Mutating an antibody Fv against an amidotransferase subunit

The binder covers a surface of helices and loops, with both charged and nonpolar side chains, on aspartyl/glutamyl-tRNA(Asn/Gln) amidotransferase subunit B from ecological metagenomes. Every structure and binding outcome here is computed, not measured.

The target sequence, possibly a single domain, is: MWSTGKDAEAIVKEKGMVQISDASEITGIIDKVIADNPQSVADFKAGKEKAIGFLVGQIMKQTKGRANPEMVNKLLRERL

The starting Fv is: VH: EVQLVQSGAEVKKPGASVKVSCKASGYTFTWYILYWVRQAPGQGLEWIGEILPGDGDTNFNEKFKSRATLTVDTSTSTAYLELSSLRSEDTAVYYCARDQEIDYWGQGTLVTVSS VL: DIQMTQSPSSLSASVGDRVTITCKASQNIFLKLAWFQQKPGKAPKGLIRSASKLQSGVPSRFSGSGSGTDFTLTISSLQPEDFATYYCQQSESDVRTFGQGTKVEIK

Folding the sequences together gives this model.
């Protein structure tokens, strides 16, 4: 049974000031970037390794550069 | 072995411009925000602005927005701060920095503005 | 802009003392606070990010705590090499801001 990024977002809202700053916040952004960039995902799955760099870049943009890009790269590869 | 190496000290007259460079090595330049901070003699740290080299997006301290320009050259992994219409209060050490898991700072560039 | 206010502005302490520096934000910054150390003539060095996460290579006598608007840097047993000025920085807003600094002097 999978838990979605909705659970993490709801937890942050319910706790108000408490920040979920690690994998759960980043995971939601990763899922959105994957959904929003189907061609880059397809390119990566076809063996075009450079496509991952574009996807990491989009996640860095959405996190305003505050996410760890090496963690993002690792999590992104795990979800693709 | 992340390194940020800045250009050398500069002496300028009021009204001139200065362009400070920051060459990055040891990491994927386009993945990490690089920001600029200055420190006037005997004063605290003042954030100037930041750039994400992968797409060129910038954010600025409003104080500097009309006079500061941040650019990058991804082919040489080099960031630039240009500050125009210099005044004596712009005399400071200027730092570039990369933040993430471990913060890395350039060695600083002294810019002196005097007549 | 989010104003960051540090206390005290300076302090003197002996080797071995427990030192506490506070940082207050003018509005909620959640956990988006970093601590930096700067020695005279040197670039700043990152100590703590995300309020409590010790950066790699930083001695374990440094710790951070807090959330929201109130944050603390603690040095559990002050060492001679800890003579420096300490700054907090918020990264919640697009415009980052630093506290005014706390100078720690060793007796």
């Amino acid at each position: 049974m999978w838990s979605t990024g909705k659970d993490a977002e709801a937890i942050v809202k319910e706790k108000g000031m408490v920040q979920i700053s690690d994998a759960s916040e980043i995971t939601g952004i990763i899922d959105k970037v994957i959904a929003d960039n189907p061609q880059s995902v397809a390119d990566f799955k076809a063996g075009k390794e450079k496509a991952i760099g574009f996807l990491v870049g989009q996640i860095m943009k959405q996190t305003k550069g505050r996410a760890n890009p090496e963690m993002v790269n690792k999590l992104l590869r795990e979800r693709l | 072995e992340v390194q940020l190496v800045q250009s050398g000290a500069e002496v300028k007259k009021p009204g001139a411009s200065v362009k400070v460079s920051c060459k990055a090595s040891g990491y994927t330049f386009t993945w990490y925000i690089l920001y600029w901070v200055r420190q006037a003699p005997g004063q605290g740290l003042e954030w100037i602005g930041e750039i994400l080299p992968g797409d060129g997006d910038t954010n600025f301290n409003e104080k500097f927005k009309s006079r500061a320009t941040l650019t990058v050259d991804t082919s040489t992994s080099t960031a630039y701060l240009e500050l125009s219409s210099l005044r004596s209060e712009d005399t400071a050490v200027y730092y570039c920095a990369r933040d993430q898991e471990i913060d890395y700072w350039g060695q600083g560039t002294l810019v002196t503005v005097s007549s | 802009d989010i104003q960051m206010t540090q206390s005290p502005s300076s302090l003197s302490a002996s080797v071995g003392d427990r030192v506490t520096i506070t940082c207050k934000a003018s509005q909620n910054i959640f956990l988006k606070l970093a601590w930096f150390q700067q020695k005279p003539g040197k670039a700043p060095k990152g100590l703590i990010r995300s309020a409590s996460k010790l950066q790699s290579g930083v001695p374990s006598r440094f710790s951070g705590s807090g959330s929201g608007t109130d944050f603390t840097l603690t040095i559990s047993s002050l060492q001679p090499e800890d003579f420096a000025t300490y700054y907090c920085q918020q990264s919640e807003s697009d415009v980052r801001t630093f506290g005014q600094g706390t100078k720690v002097e060793i007796k």

Numbering runs sequentially along each chain. Binder residues are marked VH or VL, and unmarked residues belong to the target. Each variant is built on and compared with the baseline, the best design so far.

Q: Would a variant with VH Asp99 to Tyr lose grip on the target?

A: No, its predicted grip tightens greatly, and it becomes the baseline. The starting Fv has no reliable placement on the target. The new CDR-H3 tyrosine only grazes Gly65, so direct contacts do not explain the gain.

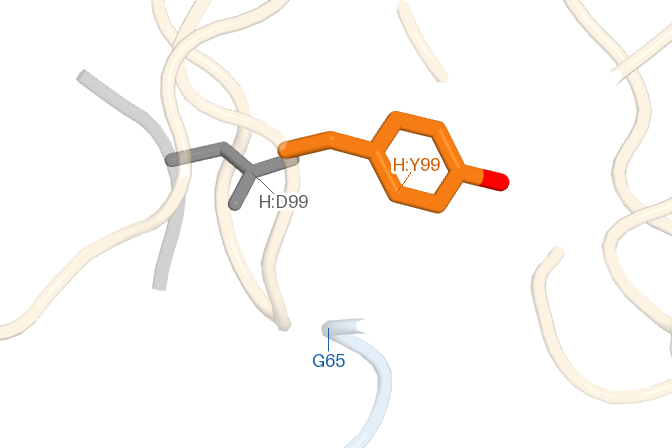
VH Asp99 to Tyr beside Gly65, with the old side chain gray, the new one orange and the target blue. Dashes in these pictures mark polar contacts in a single prediction; a bond that most other predictions lack is treated as absent in the text.

Q: Is binding enhanced by VH Gln100 to Asn?

A: No, predicted binding is diminished, and the baseline stays. Either amide in CDR-H3 hydrogen-bonds to the backbone of Gly65 and Ala67, while VL Ser91 trades packing against Arg66 for a backbone hydrogen bond. These contacts leave the loss unexplained.

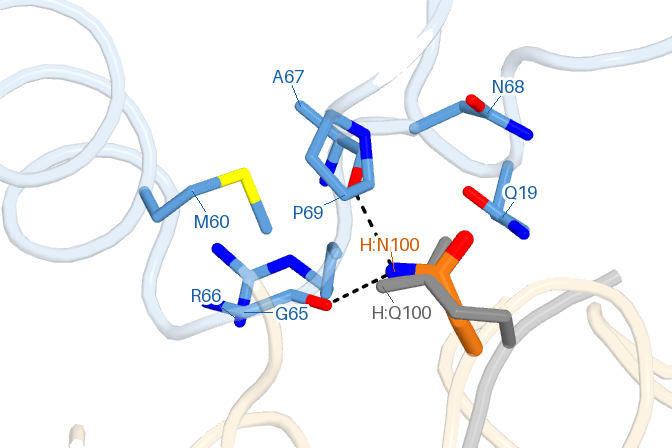
VH Gln100 to Asn, with target residues including Gly65, Arg66 and Ala67.

Q: Is binding worse or better with VH Ile33 to Phe?

A: Worse, by prediction, so isoleucine stays. The larger CDR-H1 side chain extends its contact from Gly65 to Met60 and Lys61 as well, but VH Asp57 loses its salt bridge to Lys61. That loss may outweigh the added packing.

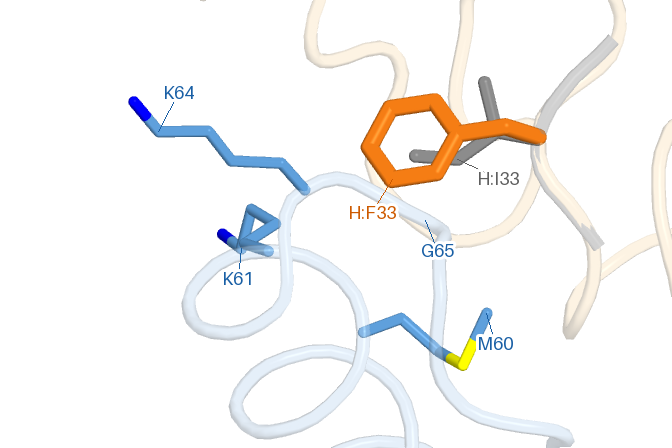
VH Ile33 to Phe, with Met60, Lys61, Lys64 and Gly65.

Q: What does VH Asp57 to Arg do to affinity?

A: It sharply lowers predicted affinity and is dropped. The CDR-H2 aspartate lies against Lys61 and forms a salt bridge with it, whereas the variant cannot be placed reliably. Arginine probably turns attraction into repulsion.

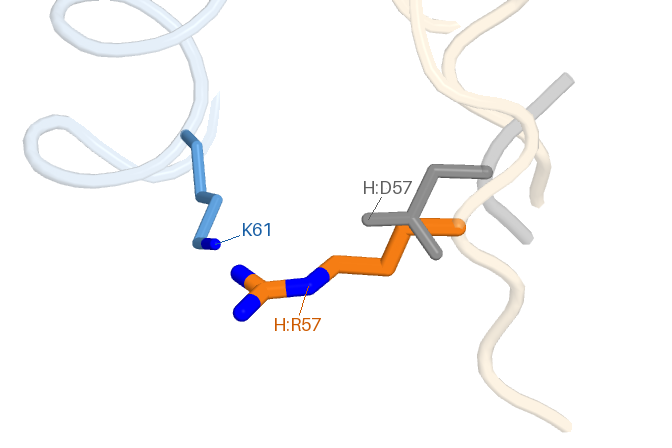
VH Asp57 to Arg beside Lys61.

Q: Would VH Tyr32 to Leu together with VH Tyr99 to Leu loosen the grip?

A: Yes, the modelled grip loosens greatly, so both tyrosines stay. In the baseline, VH Tyr32 rests on Pro69 and VH Tyr99 brushes Gly65. With two leucines, no dependable pose emerges. Aromatic rings pack well against proline, but neither mutation can be blamed separately.

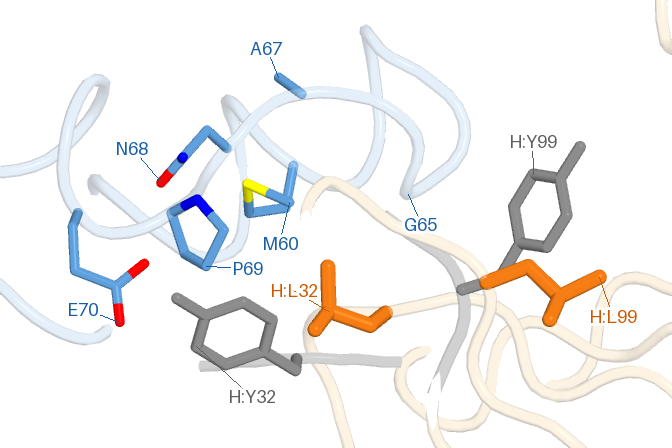
VH Tyr32 to Leu and VH Tyr99 to Leu, with target residues including Gly65 and Pro69.

Q: Does VL Arg96 to Asn enhance binding?

A: No, computed binding is greatly diminished, and arginine stays. This CDR-L3 arginine hydrogen-bonds to the Lys64 backbone, while asparagine, probably too short, makes no lasting contact. The Fv shifts, and VL Ser91 loses its packing against Arg66.

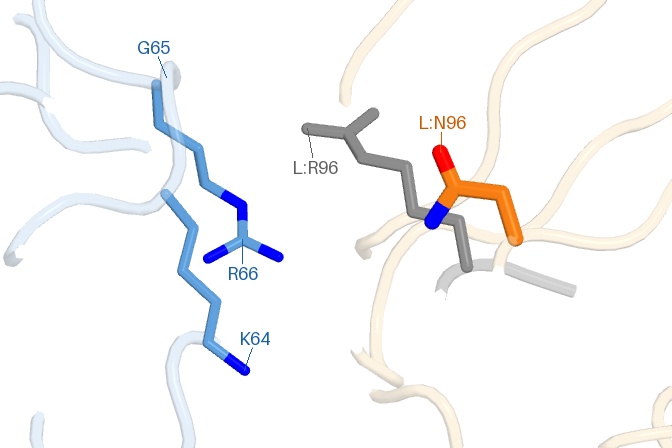
VL Arg96 to Asn, with Lys64, Gly65 and Arg66.

Q: Is binding worse or better with VH Ile33 to Phe plus VL Lys32 to Tyr?

A: Better, by prediction, and both enter the baseline. In CDR-L1, lysine holds a positive charge near Arg66. Tyrosine removes that charge, keeps the packing and hydrogen-bonds to Glu25. VH Phe33 again covers Met60, Lys61 and Gly65. VL Ser91 and VL Glu92 gain backbone hydrogen bonds to Arg66 and Lys64 respectively, while VL Asp94 loses its salt bridge to Lys64. Since phenylalanine alone fares worse, the tyrosine probably tips the balance.

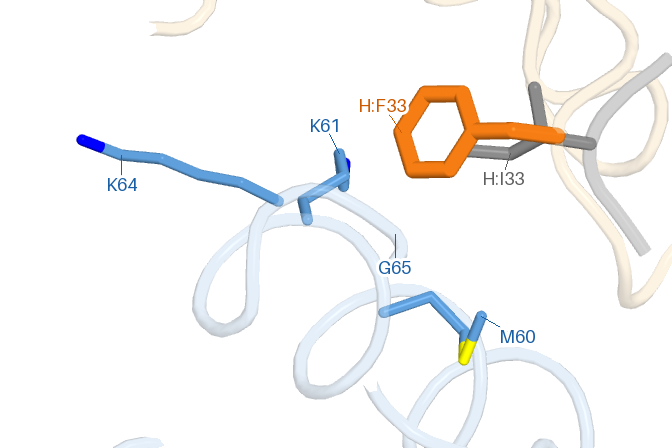
VH Ile33 to Phe, with Met60, Lys61, Lys64 and Gly65.

Q: What does VH Leu52 to Phe do to affinity?

A: It lowers predicted affinity and is not kept. Both CDR-H2 side chains lie against Gly57 and Lys61, but the Fv moves. VH Phe33 exchanges Met60 and Gly65 for Lys64, VH Trp31 leaves Asn73 and hydrogen-bonds to the Gly53 backbone, and VH Asp55 gains packing against Lys61. The rearrangement seems to cost more than it returns.

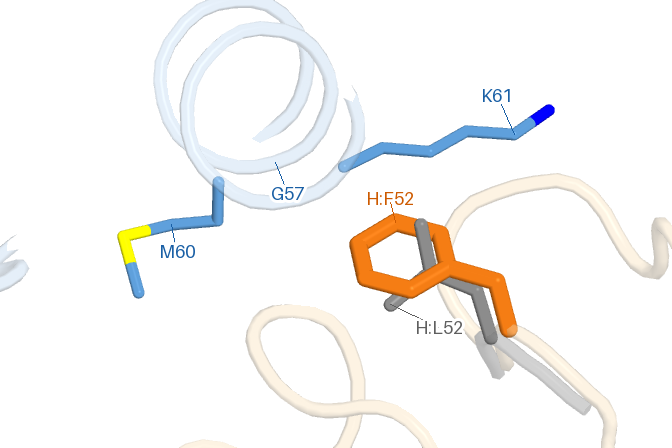
VH Leu52 to Phe near Gly57, Met60 and Lys61, with the old binder laid onto the new pose.

Q: Would a variant with VH Leu52 to Tyr lose grip?

A: No, its predicted grip tightens, making it the baseline. Tyrosine keeps leucine's contacts with Gly57 and Lys61 and adds Met60. The contrast with phenylalanine suggests that the hydroxyl helps seat the ring, although no hydrogen bond from it to the target appears.

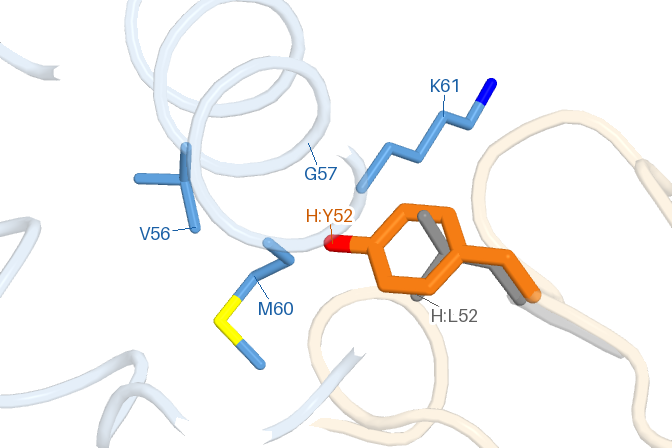
VH Leu52 to Tyr, with Val56, Gly57, Met60 and Lys61.

Q: Is binding enhanced by VH Gln100 to Asn with VL Leu31 to Ser?

A: No, predicted binding is essentially unaltered, and neither is kept. Asparagine preserves the hydrogen bonds to the Gly65 and Ala67 backbone, and serine gives up only a faint contact with Gln19.

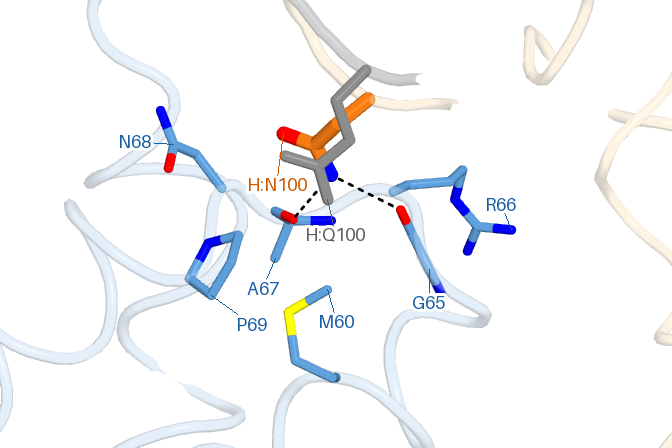
VH Gln100 to Asn, with Met60 and the stretch from Gly65 to Pro69.

Q: Is binding worse or better with VH Tyr52 to Phe plus VL Asp94 to Asn?

A: Far worse, as modelled, so the baseline stands. Phenylalanine keeps Gly57 and Lys61 but loses Met60, and the salt bridge from VL Lys53 to Asp22 disappears. Either residue at VL position 94 only skims Lys64. This variant alone cannot divide the blame.

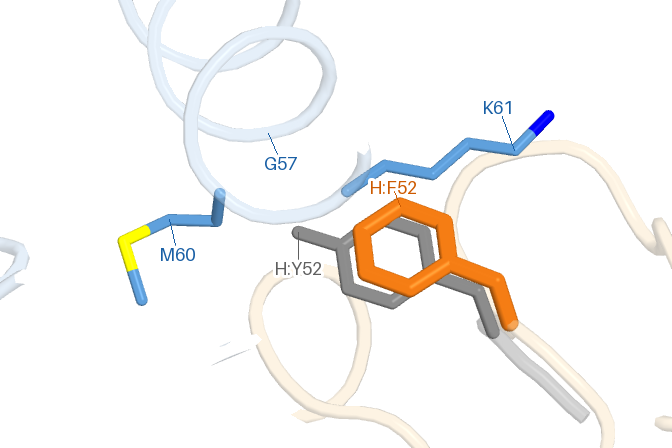
VH Tyr52 to Phe near Gly57, Met60 and Lys61, with the old binder overlaid on the new pose.

Q: What does VL Leu31 to Ser alone do to affinity?

A: Predicted affinity holds steady, and leucine stays. The slight Gln19 contact goes, as does the hydrogen bond from VL Tyr32 to Glu25. That tyrosine may therefore matter more as an uncharged neighbour for Arg66 than as a hydrogen-bond donor.

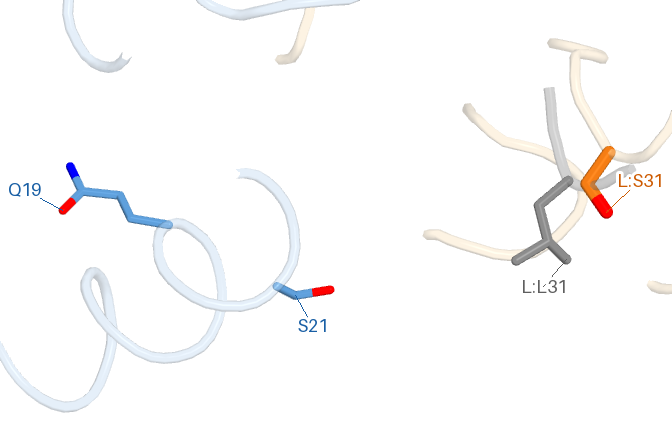
VL Leu31 to Ser, with Gln19 and Ser21.

Q: Would VH Tyr52 to Phe with VL Lys53 to Ser loosen the grip?

A: Yes, the computed grip loosens greatly, and both are dropped. In CDR-L2, serine loses lysine's packing against Gln19 and its salt bridge to Asp22. The Fv shifts, VH Phe52 and VH Phe33 both miss Met60, and VH Trp31 leaves Glu70 and Asn73. New contacts with Gly53, Gln58 and Lys64 apparently cannot compensate. The serine's own share is unknown.

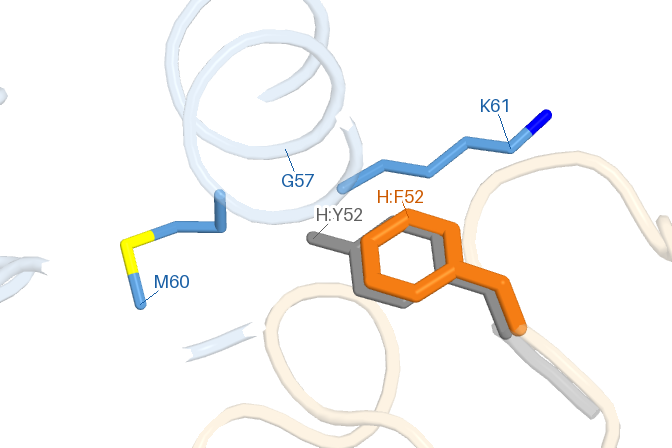
VH Tyr52 to Phe beside Gly57, Met60 and Lys61, with the old binder laid onto the new pose.

Q: Does VH Gln100 to Asn alone enhance binding on the present baseline?

A: No, predicted binding is essentially unaltered, so glutamine stays. Both amides again reach the Gly65 and Ala67 backbone. The earlier penalty seems to depend on the surrounding residues.

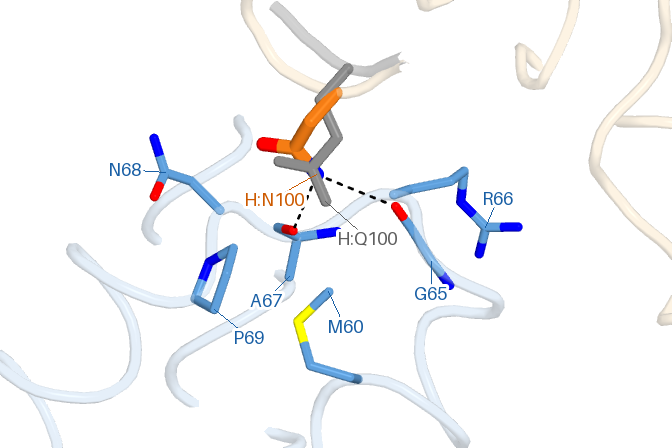
VH Gln100 to Asn, with target residues including Gly65, Ala67 and Asn68.

Q: Is binding worse or better with VL Asp94 to Asn alone?

A: Neither. Modelled binding is about the same, and aspartate stays, although asparagine sits more closely against Lys64. This points to VH Tyr52 to Phe as the likely source of the large loss when the two are paired.

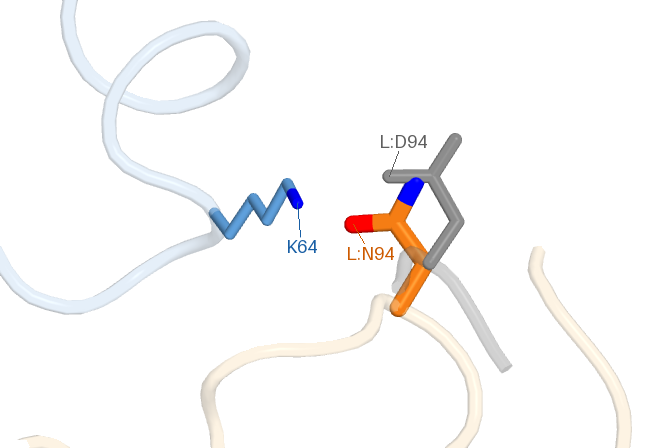
VL Asp94 to Asn beside Lys64.

Q: What does VH Tyr52 to Lys do to affinity?

A: It sharply lowers predicted affinity and is discarded. Lysine touches Lys61 but loses Gly57 and Met60. The Fv shifts, and VH Glu101 loses its hydrogen bond to Asn68. A flexible, positive side chain beside Lys61 is probably a poor substitute for the broad ring.

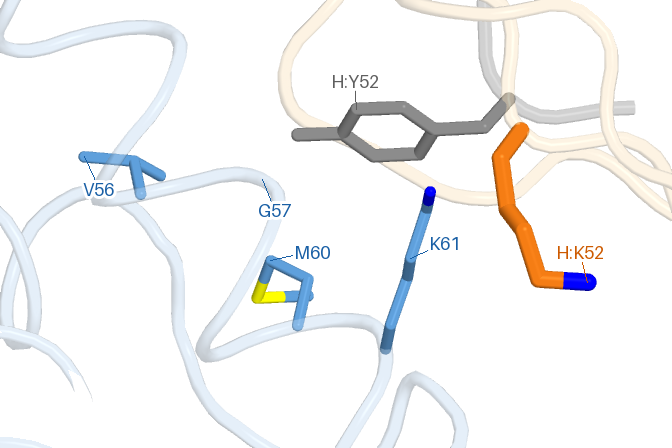
VH Tyr52 to Lys, with Val56, Gly57, Met60 and Lys61.

The best design carries VH Ile33 to Phe, VH Leu52 to Tyr, VH Asp99 to Tyr and VL Lys32 to Tyr. It has a confidently modelled interface and is predicted to bind far better than the start.

Its sequence is: VH: EVQLVQSGAEVKKPGASVKVSCKASGYTFTWYFLYWVRQAPGQGLEWIGEIYPGDGDTNFNEKFKSRATLTVDTSTSTAYLELSSLRSEDTAVYYCARYQEIDYWGQGTLVTVSS VL: DIQMTQSPSSLSASVGDRVTITCKASQNIFLYLAWFQQKPGKAPKGLIRSASKLQSGVPSRFSGSGSGTDFTLTISSLQPEDFATYYCQQSESDVRTFGQGTKVEIK

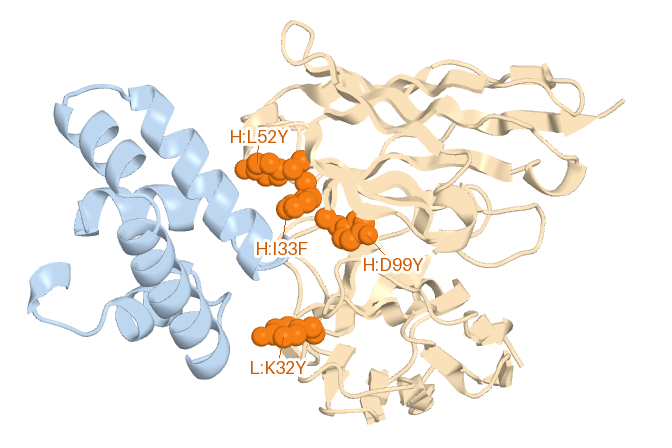
The final complex, with the target pale blue, the binder pale orange and side chains that differ from the start as orange spheres.

The predictions favor aromatic packing around Gly57, Met60 and Lys61, specifically VH Tyr52, joined by VH Phe33 when VL Tyr32 lies against Arg66. They also favor VH Tyr99, despite its slight contact. VH Trp31 and VH Tyr32 cover the area around Pro69, though neither is tested alone.

Around these rings, the favored design pairs opposite charges: VH Asp55 and VH Asp57 with Lys61, and VL Lys53 with Asp22. Hydrogen-bond donors VL Arg96 and VH Gln100 hold the backbone of the loop from Lys64 to Ala67, with support from VL Ser91 and VL Glu92, while VH Glu101 engages Asn68. VL positions 31 and 94 tolerate the mutations tried. The predictions argue against positive side chains beside Lys61 or Arg66, shortening VL Arg96, and removing the hydroxyl of VH Tyr52.